Interviewer: The target is a DUF1876 domain-containing protein, and the binder is a nanobody.

The target sequence is: MQEKRWHVEVHIDEDDDGRTRATARLQTADDTRVSGTGVARLHPGDSDVPEIGDEIAASRALSDLAHNLLECAAGDIEALTRKPVRLDH

The starting nanobody is: QVQLQESGGGLVQAGGSLRLSCAASGSTFNIIAMGWYRQAPGKEREFVAAISLYGVTKYADSVKGRFTISRDNAKNTVYLQMNSLKPEDTAVYYCAVLRVGGGRRIYWGQGTQVTVSS

Predicted complex (target, then binder):
């Protein structure tokens, strides 16, 4: 029986605009590096329940991580197999 | 931002070999594919080879059997082993990286010259 264990680290902080921002990171022993981000925006005056911002941002970061992990697993390299378009650095 | 540094280009006689390297740095999470393009004078940049994070490869028909792409995920580096080189392979070779997260983006290196003399 083969087991693998992965650890996801979620970092949560508040940015300059008072938004809750979360980053979820996965780095495996095979040097796979995948991350996701999530943001929760609080109205002015929504200070009564700050924990909801943490949960919402973390949930969104984990969802984004899951999507990006599927992108990596699919191995879809089609964008690199066609004629190039103008690109960012 | 992802920064790409190519190396390994140069002058070689037809039938010879070269190995190109490209190291990625900066924001290296979510890189799902790396690859190589080339551009000869007066021609459009064309696809050469690509490799996914998990080793799925694709090659342009003109290089199949002669070129091998590989990557070292620990070093965020992609390689192109070029064997049985022909004068038609003369071009500037560009490293490319596909990153996901907030949309798909392709990052390009500055290019390295490969010149194959007859």
């Amino acid at each position: 029986m083969q087991e693998k264990r992965w650890h996801v680290e979620v970092h949560i902080d508040e940015d300059d605009d008072g938004r809750t921002r979360a980053t979820a990171r996965l780095q495996t022993a095979d040097d796979t590096r995948v991350s996701g981000t999530g943001v929760a925006r609080l109205h002015p005056g929504d200070s009564d329940v700050p924990e909801i911002g943490d949960e919402i941002a973390a949930s969104r970061a984990l969802s984004d991580l899951a999507h990006n992990l599927l992108e990596c697993a699919a191995g879809d390299i089609e964008a690199l197999t066609r004629k190039p378009v103008r690109l960012d650095h | 931002q992802v920064q790409l540094q190519e190396s390994g280009g140069g002058l070689v006689q037809a039938g010879g070999s070269l190995r190109l390297s490209c190291a990625a740095s900066g924001s290296t999470f979510n890189i799902i594919a790396m690859g190589w393009y080339r551009q000869a004078p007066g021609k459009e940049r064309e696809f050469v080879a690509a490799i996914s994070l998990y080793g799925v490869t694709k090659y342009a028909d003109s290089v199949k059997g002669r070129f091998t792409i590989s990557r070292d995920n620990a070093k965020n580096t992609v390689y192109l082993q070029m064997n049985s080189l022909k004068p038609e392979d003369t071009a500037v070779y560009y490293c490319a990286v596909l990153r996901v997260g907030g949309g798909r983006r392709i990052y390009w290196g500055q290019g390295t010259q490969v010149t194959v003399s007859s």

Where do they meet?

Designer: The site combines target strands, from Arg25 to Ser35, with a stretch of helix and loop from Asn68 to Leu87. The nanobody faces it with all three CDR loops and part of its framework. Numbering is sequential along each chain, with no antibody scheme applied. All structures and binding effects here are predicted by computation, not measured in a laboratory.

Interviewer: Each mutant is compared with the baseline, the best design so far. What does G102R do?

Designer: Predicted binding is greatly reduced. Gly102 in CDR3 has no lasting target contact, and the arginine mutant cannot be placed reliably, so contacts do not explain the loss. The loop may need glycine's backbone freedom.

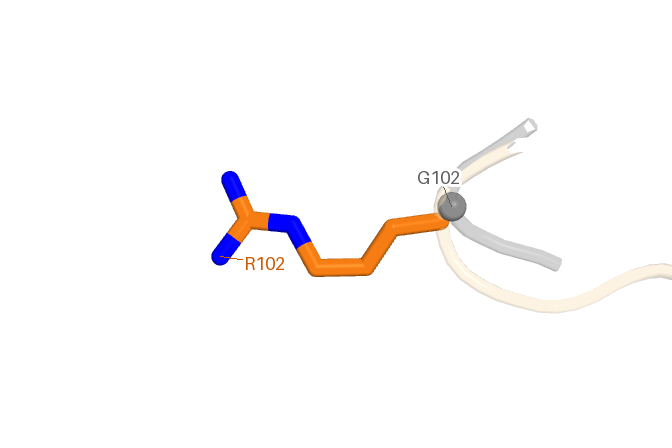
G102R is overlaid on the baseline pose, with the old side chain gray and the new one orange; target residues, blue in these close-ups, are too distant to appear. In every panel, a dashed line is a polar contact in that particular model; the discussion ignores those that don't recur across predictions.

Interviewer: What about L98R together with R104L?

Designer: The pair is predicted to weaken binding. In CDR3, Arg98 still rests against the target's Ala79 and Leu80, as leucine does. Leu104, however, gives up arginine's salt bridges to target Glu71 and Asp76 and only grazes Ala79 and Arg82. Binder Asn30 also loses contact with target Asn68. The missing charge pairing is a plausible cause, though neither mutation is isolated.

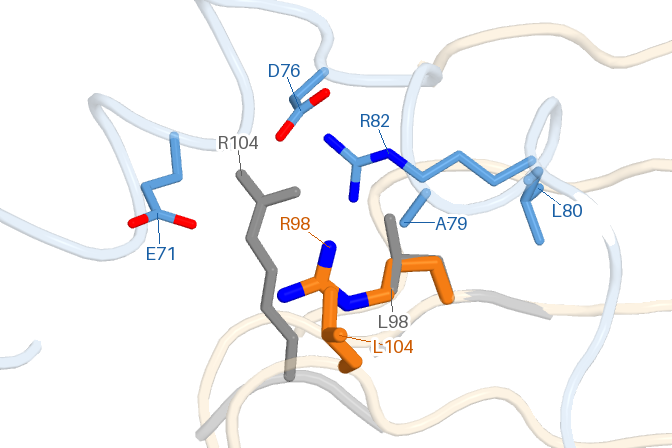
L98R and R104L are shown with target Glu71, Asp76, Ala79, Leu80 and Arg82.

Interviewer: And I106P?

Designer: Predicted binding is essentially unchanged, so Ile106 stays in CDR3. Isoleucine touches target Ala79 and Leu80, while proline keeps only Leu80. Elsewhere, binder Asn30 gains contact with target Val34 and binder Lys58 forms a salt bridge to Glu78, but binder Ile32 leaves Cys72. These changes may offset one another.

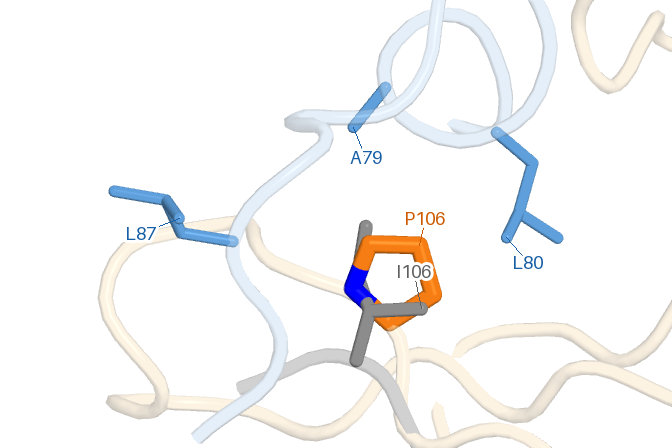
I106P is shown with target Ala79, Leu80 and Leu87.

Interviewer: How does R105A fare?

Designer: It reduces predicted binding. Arg105 in CDR3 holds no consistent target contact, yet the alanine mutant has no dependable binding position. The contacts leave this unexplained.

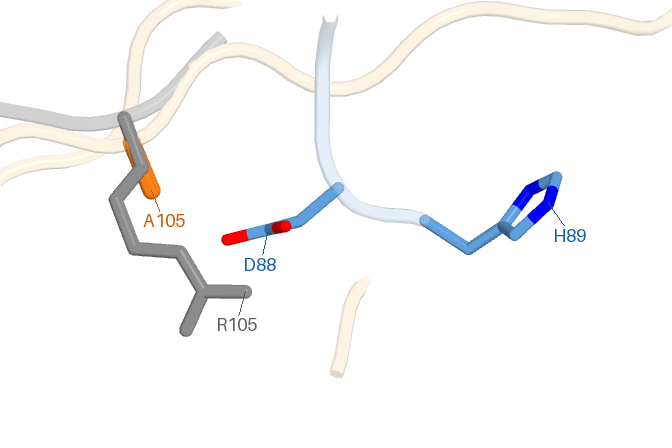
R105A is overlaid on the baseline pose near target Asp88 and His89.

Interviewer: What happens with N30I?

Designer: Predicted binding falls sharply, and the mutant's placement is uncertain. Asn30 in CDR1 makes a backbone-to-backbone hydrogen bond with target Arg33, hydrogen-bonds to both the backbone and side chain of Ser35, and leans on Asn68. Isoleucine's side chain cannot form hydrogen bonds, which probably undoes this polar attachment to the strand.

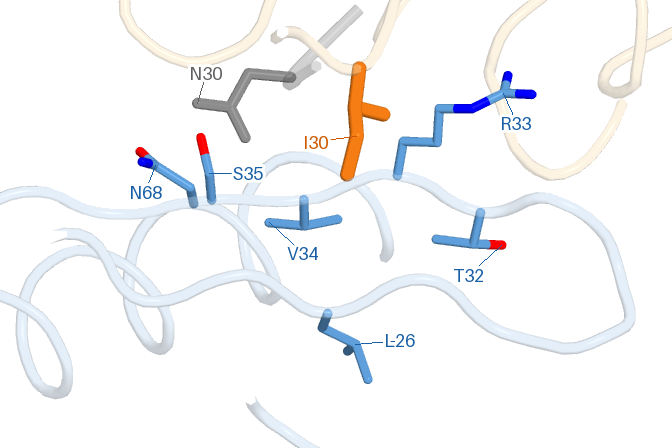
N30I is overlaid on the baseline pose near target Arg33, Val34, Ser35 and Asn68.

Interviewer: What does G35A change?

Designer: Predicted binding stays about the same, and the mutation is not kept. The added methyl group in CDR1 turns a glancing touch on target Leu80 into real packing, but binder Ile106 loses target Ala79, perhaps cancelling any benefit.

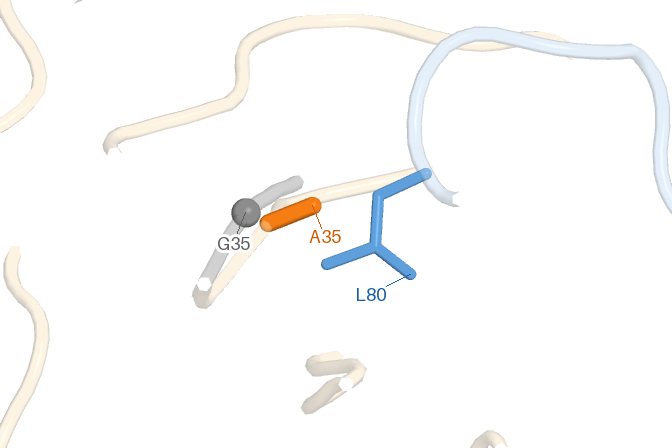
G35A is shown with target Leu80.

Interviewer: What about F29W with I51S?

Designer: Predicted binding is improved, and both mutations enter the baseline. In CDR1, Trp29 keeps phenylalanine's contacts with target Arg25, Arg33, Val34 and Ser35, and its larger ring also reaches Gln27. In CDR2, position 51 only brushes target Ile77 as either residue, while nearby Leu53 gains packing and Tyr54 a hydrogen bond, both with target Thr32. Broader coverage of the strands may help, but the credit belongs to the pair.

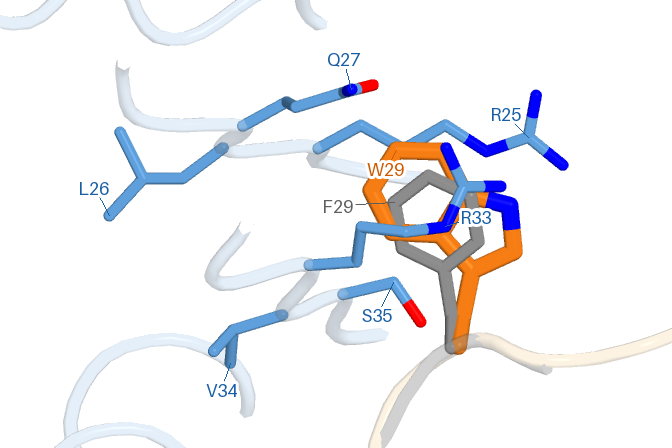
F29W is shown with target Arg25, Gln27, Arg33, Val34 and Ser35.

Interviewer: And A50W?

Designer: It is predicted to weaken binding greatly. Ala50 in CDR2 sits against target Leu80. Tryptophan adds contact with Ile77, but binder Asn30 loses its packing against Ser35 and Asn68, and framework Tyr37 loses its hydrogen bond to the target's Arg82 backbone. The bulky ring seems to gain local contact at the expense of the wider fit.

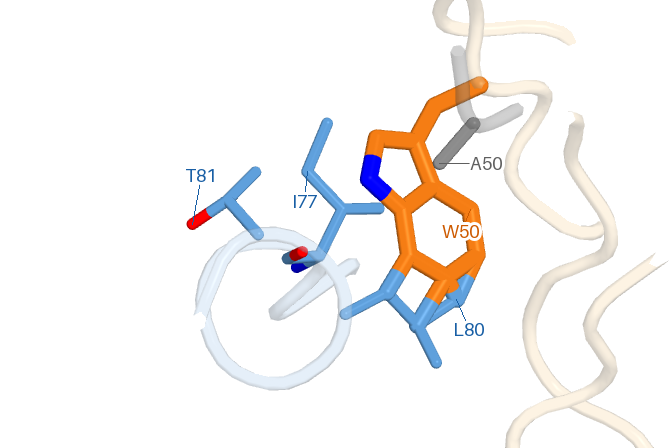
A50W is shown with target Ile77, Leu80 and Thr81.

Interviewer: How does R104K compare?

Designer: It leaves predicted binding about level, so arginine stays. Lysine preserves the salt bridges to target Glu71 and Asp76, without arginine's packing and backbone hydrogen bond at Asp76. That suggests positive charge matters more here than the exact shape.

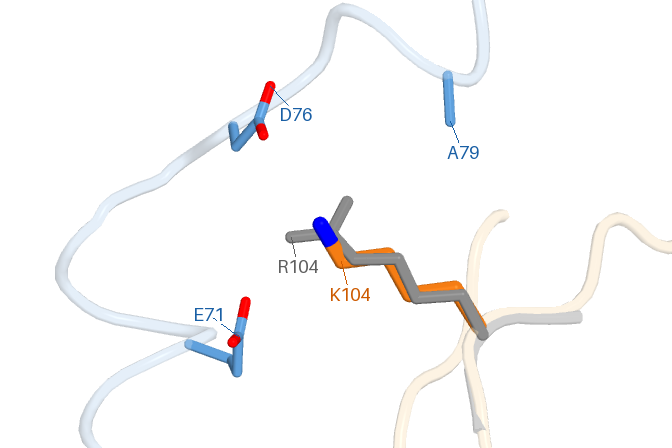
R104K is shown with target Glu71, Asp76 and Ala79.

Interviewer: What does A33G do?

Designer: It is predicted to strengthen binding and joins the baseline. Ala33 in CDR1 presses against target Ile77, whereas glycine only skims Ile77 and Leu80. Binder Ser52 now contacts target Ile77 in place of Gly75. Removing the methyl group may let CDR2 settle more comfortably against the target.

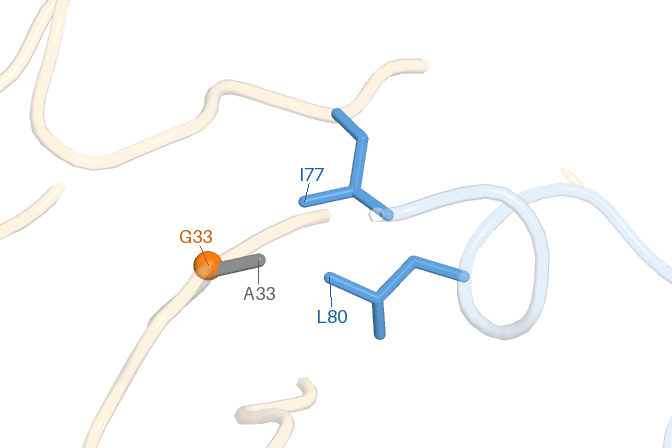
A33G is shown with target Ile77 and Leu80.

Interviewer: And I32K?

Designer: Predicted binding is much reduced, with no reliable arrangement of the complex. Ile32 in CDR1 lies against target Cys72. Lysine probably suits that nonpolar contact poorly, because shielding its charge from water is costly.

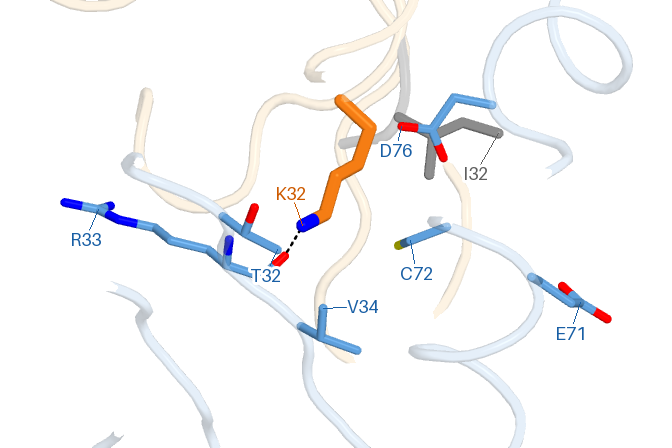
I32K is shown with target Thr32, Val34, Glu71, Cys72 and Asp76.

Interviewer: What happens when A50P accompanies I106N?

Designer: Predicted binding drops steeply, and the nanobody shifts position. In the baseline, Ala50 touches target Leu80, and Ile106 touches Ala79 and Leu80. Neither replacement keeps a stable contact. Framework Tyr37 also loses its packing against Leu80 and its hydrogen bonds to the Leu80 and Arg82 backbones. New contacts from binder Ser52 and Tyr54 to target Asp76 evidently do not compensate. Proline may distort the binder's strand, and asparagine may be too polar for this patch, but their effects cannot be separated.

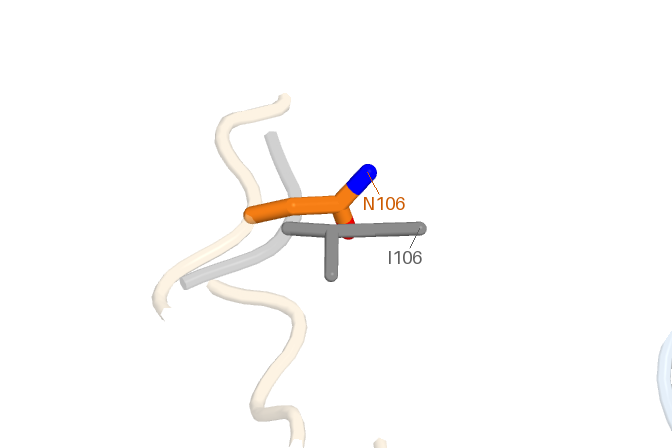
I106N is shown with the old binder overlaid on the new pose and no target residue near enough to draw.

Interviewer: What about N30L?

Designer: This is predicted to weaken binding severely, and no trustworthy placement emerges. Leucine is close to asparagine in size but lacks its amide. As with isoleucine, the likely problem is losing the hydrogen bonds to target Ser35.

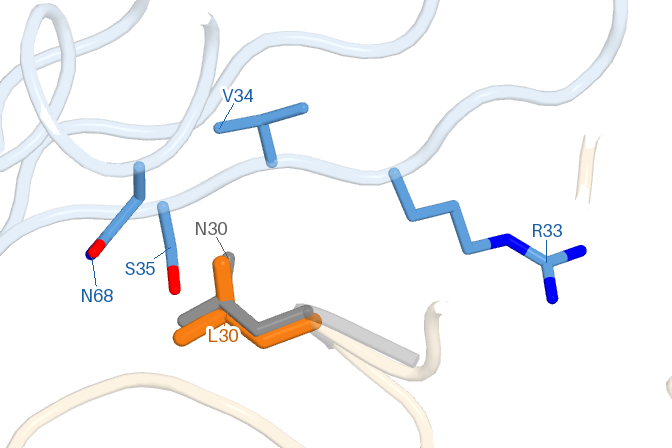
N30L is shown with target Arg33, Val34, Ser35 and Asn68.

Interviewer: And N30P with A96Y?

Designer: Predicted binding is greatly reduced, and the complex is poorly defined. Proline lacks both asparagine's side-chain amide and a backbone NH, so it probably pairs badly with the target strand. Ala96 in CDR3 only grazes target Leu80, and tyrosine might crowd that space. Either mutation could contribute.

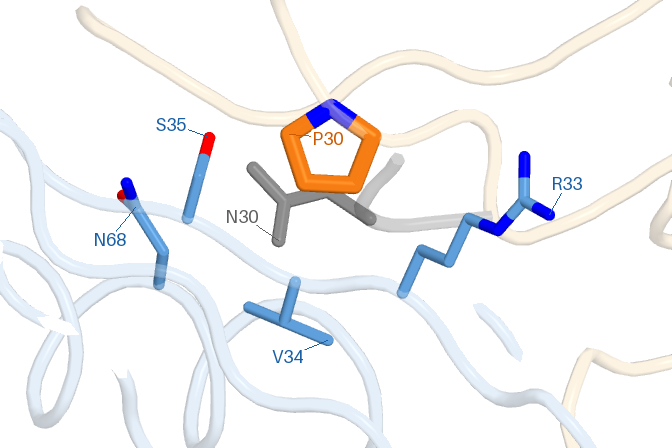
N30P is shown with target Arg33, Val34, Ser35 and Asn68.

Interviewer: How does S51Y fare?

Designer: Predicted binding is reduced, so Ser51 stays. Both residues make only faint contact with target Ile77, which offers no explanation. Tyrosine is larger than either serine or the original isoleucine and might disturb CDR2 itself.

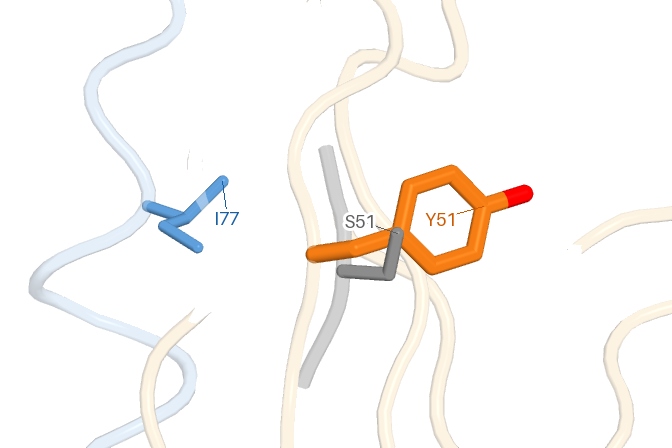
S51Y is shown with target Ile77.

Interviewer: What does R104K do now that the baseline carries Gly33?

Designer: Predicted binding is again effectively unchanged, and arginine remains. Here arginine forms a salt bridge with target Glu71, while lysine forms one with Asp76, and both hydrogen-bond to the Asp76 backbone. Either acidic partner appears to serve.

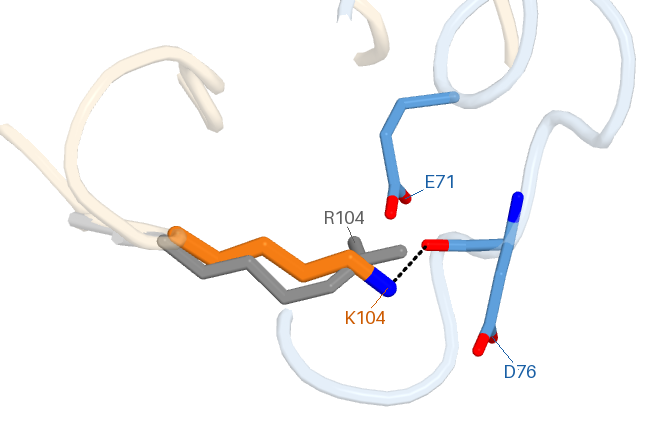
R104K is shown with target Glu71 and Asp76.

Interviewer: What about Y54H?

Designer: It improves predicted binding and is carried forward. Tyr54 in CDR2 hydrogen-bonds to target Thr32 and lies against Cys72 and Ala73. Histidine keeps the Ala73 contact and hydrogen-bonds to the Cys72 backbone instead. Binder Leu53 gains contact with Cys72, while binder Val100 loses Asn68. The smaller polar ring may fit this part of the helix more closely.

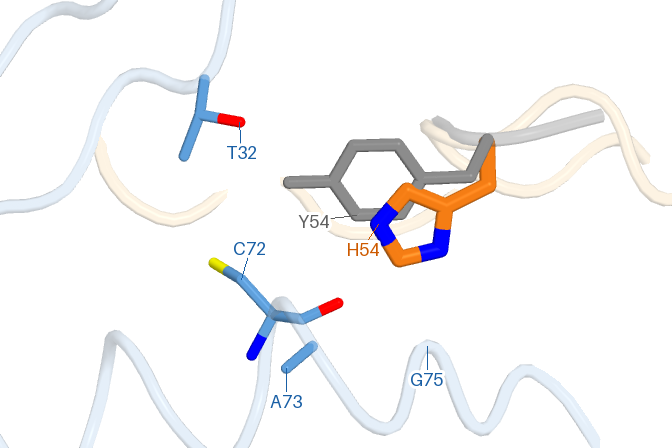
Y54H is shown with target Thr32, Cys72, Ala73 and Gly75.

Interviewer: Which design comes out best overall?

Designer: The one carrying F29W, A33G, I51S and Y54H. Its predicted binding is greatly improved over the start, and its interface is modelled with confidence.

Its sequence is: QVQLQESGGGLVQAGGSLRLSCAASGSTWNIIGMGWYRQAPGKEREFVAASSLHGVTKYADSVKGRFTISRDNAKNTVYLQMNSLKPEDTAVYYCAVLRVGGGRRIYWGQGTQVTVSS

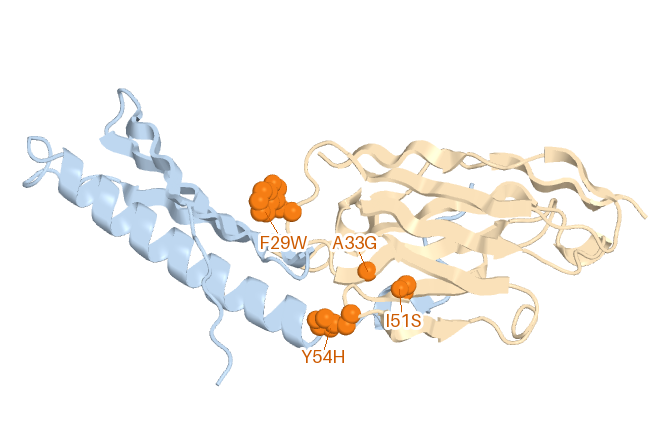
The final complex has the target in pale blue and the binder in pale orange, with side chains that differ from the start as orange spheres.

Interviewer: What does this target want from a binder?

Designer: Along the target strands, the predictions favor hydrogen-bonding asparagine at binder position 30 and a broad aromatic at 29, with tryptophan supported only alongside Ser51. Around target Cys72 and Ala73, they favor the binder's nonpolar Ile32 and Leu53 together with His54. Facing target Glu71 and Asp76, position 104 appears to want a positive charge, from either arginine or lysine.

Target Leu80 is the center of a largely hydrophobic cluster formed by binder Tyr37, Phe47, Ala50, Leu98 and Ile106, while framework Trp108 covers target Pro84 and Leu87. The predictions favor keeping that cluster intact and leaving room near target Ile77, with glycine at binder position 33 and alanine at 50.

In the binder, they argue against nonpolar replacements at 30, lysine at 32, and bulky aromatics at 50 or 51. They also favor retaining Gly102 and Arg105, even though neither has a steady hold on the target.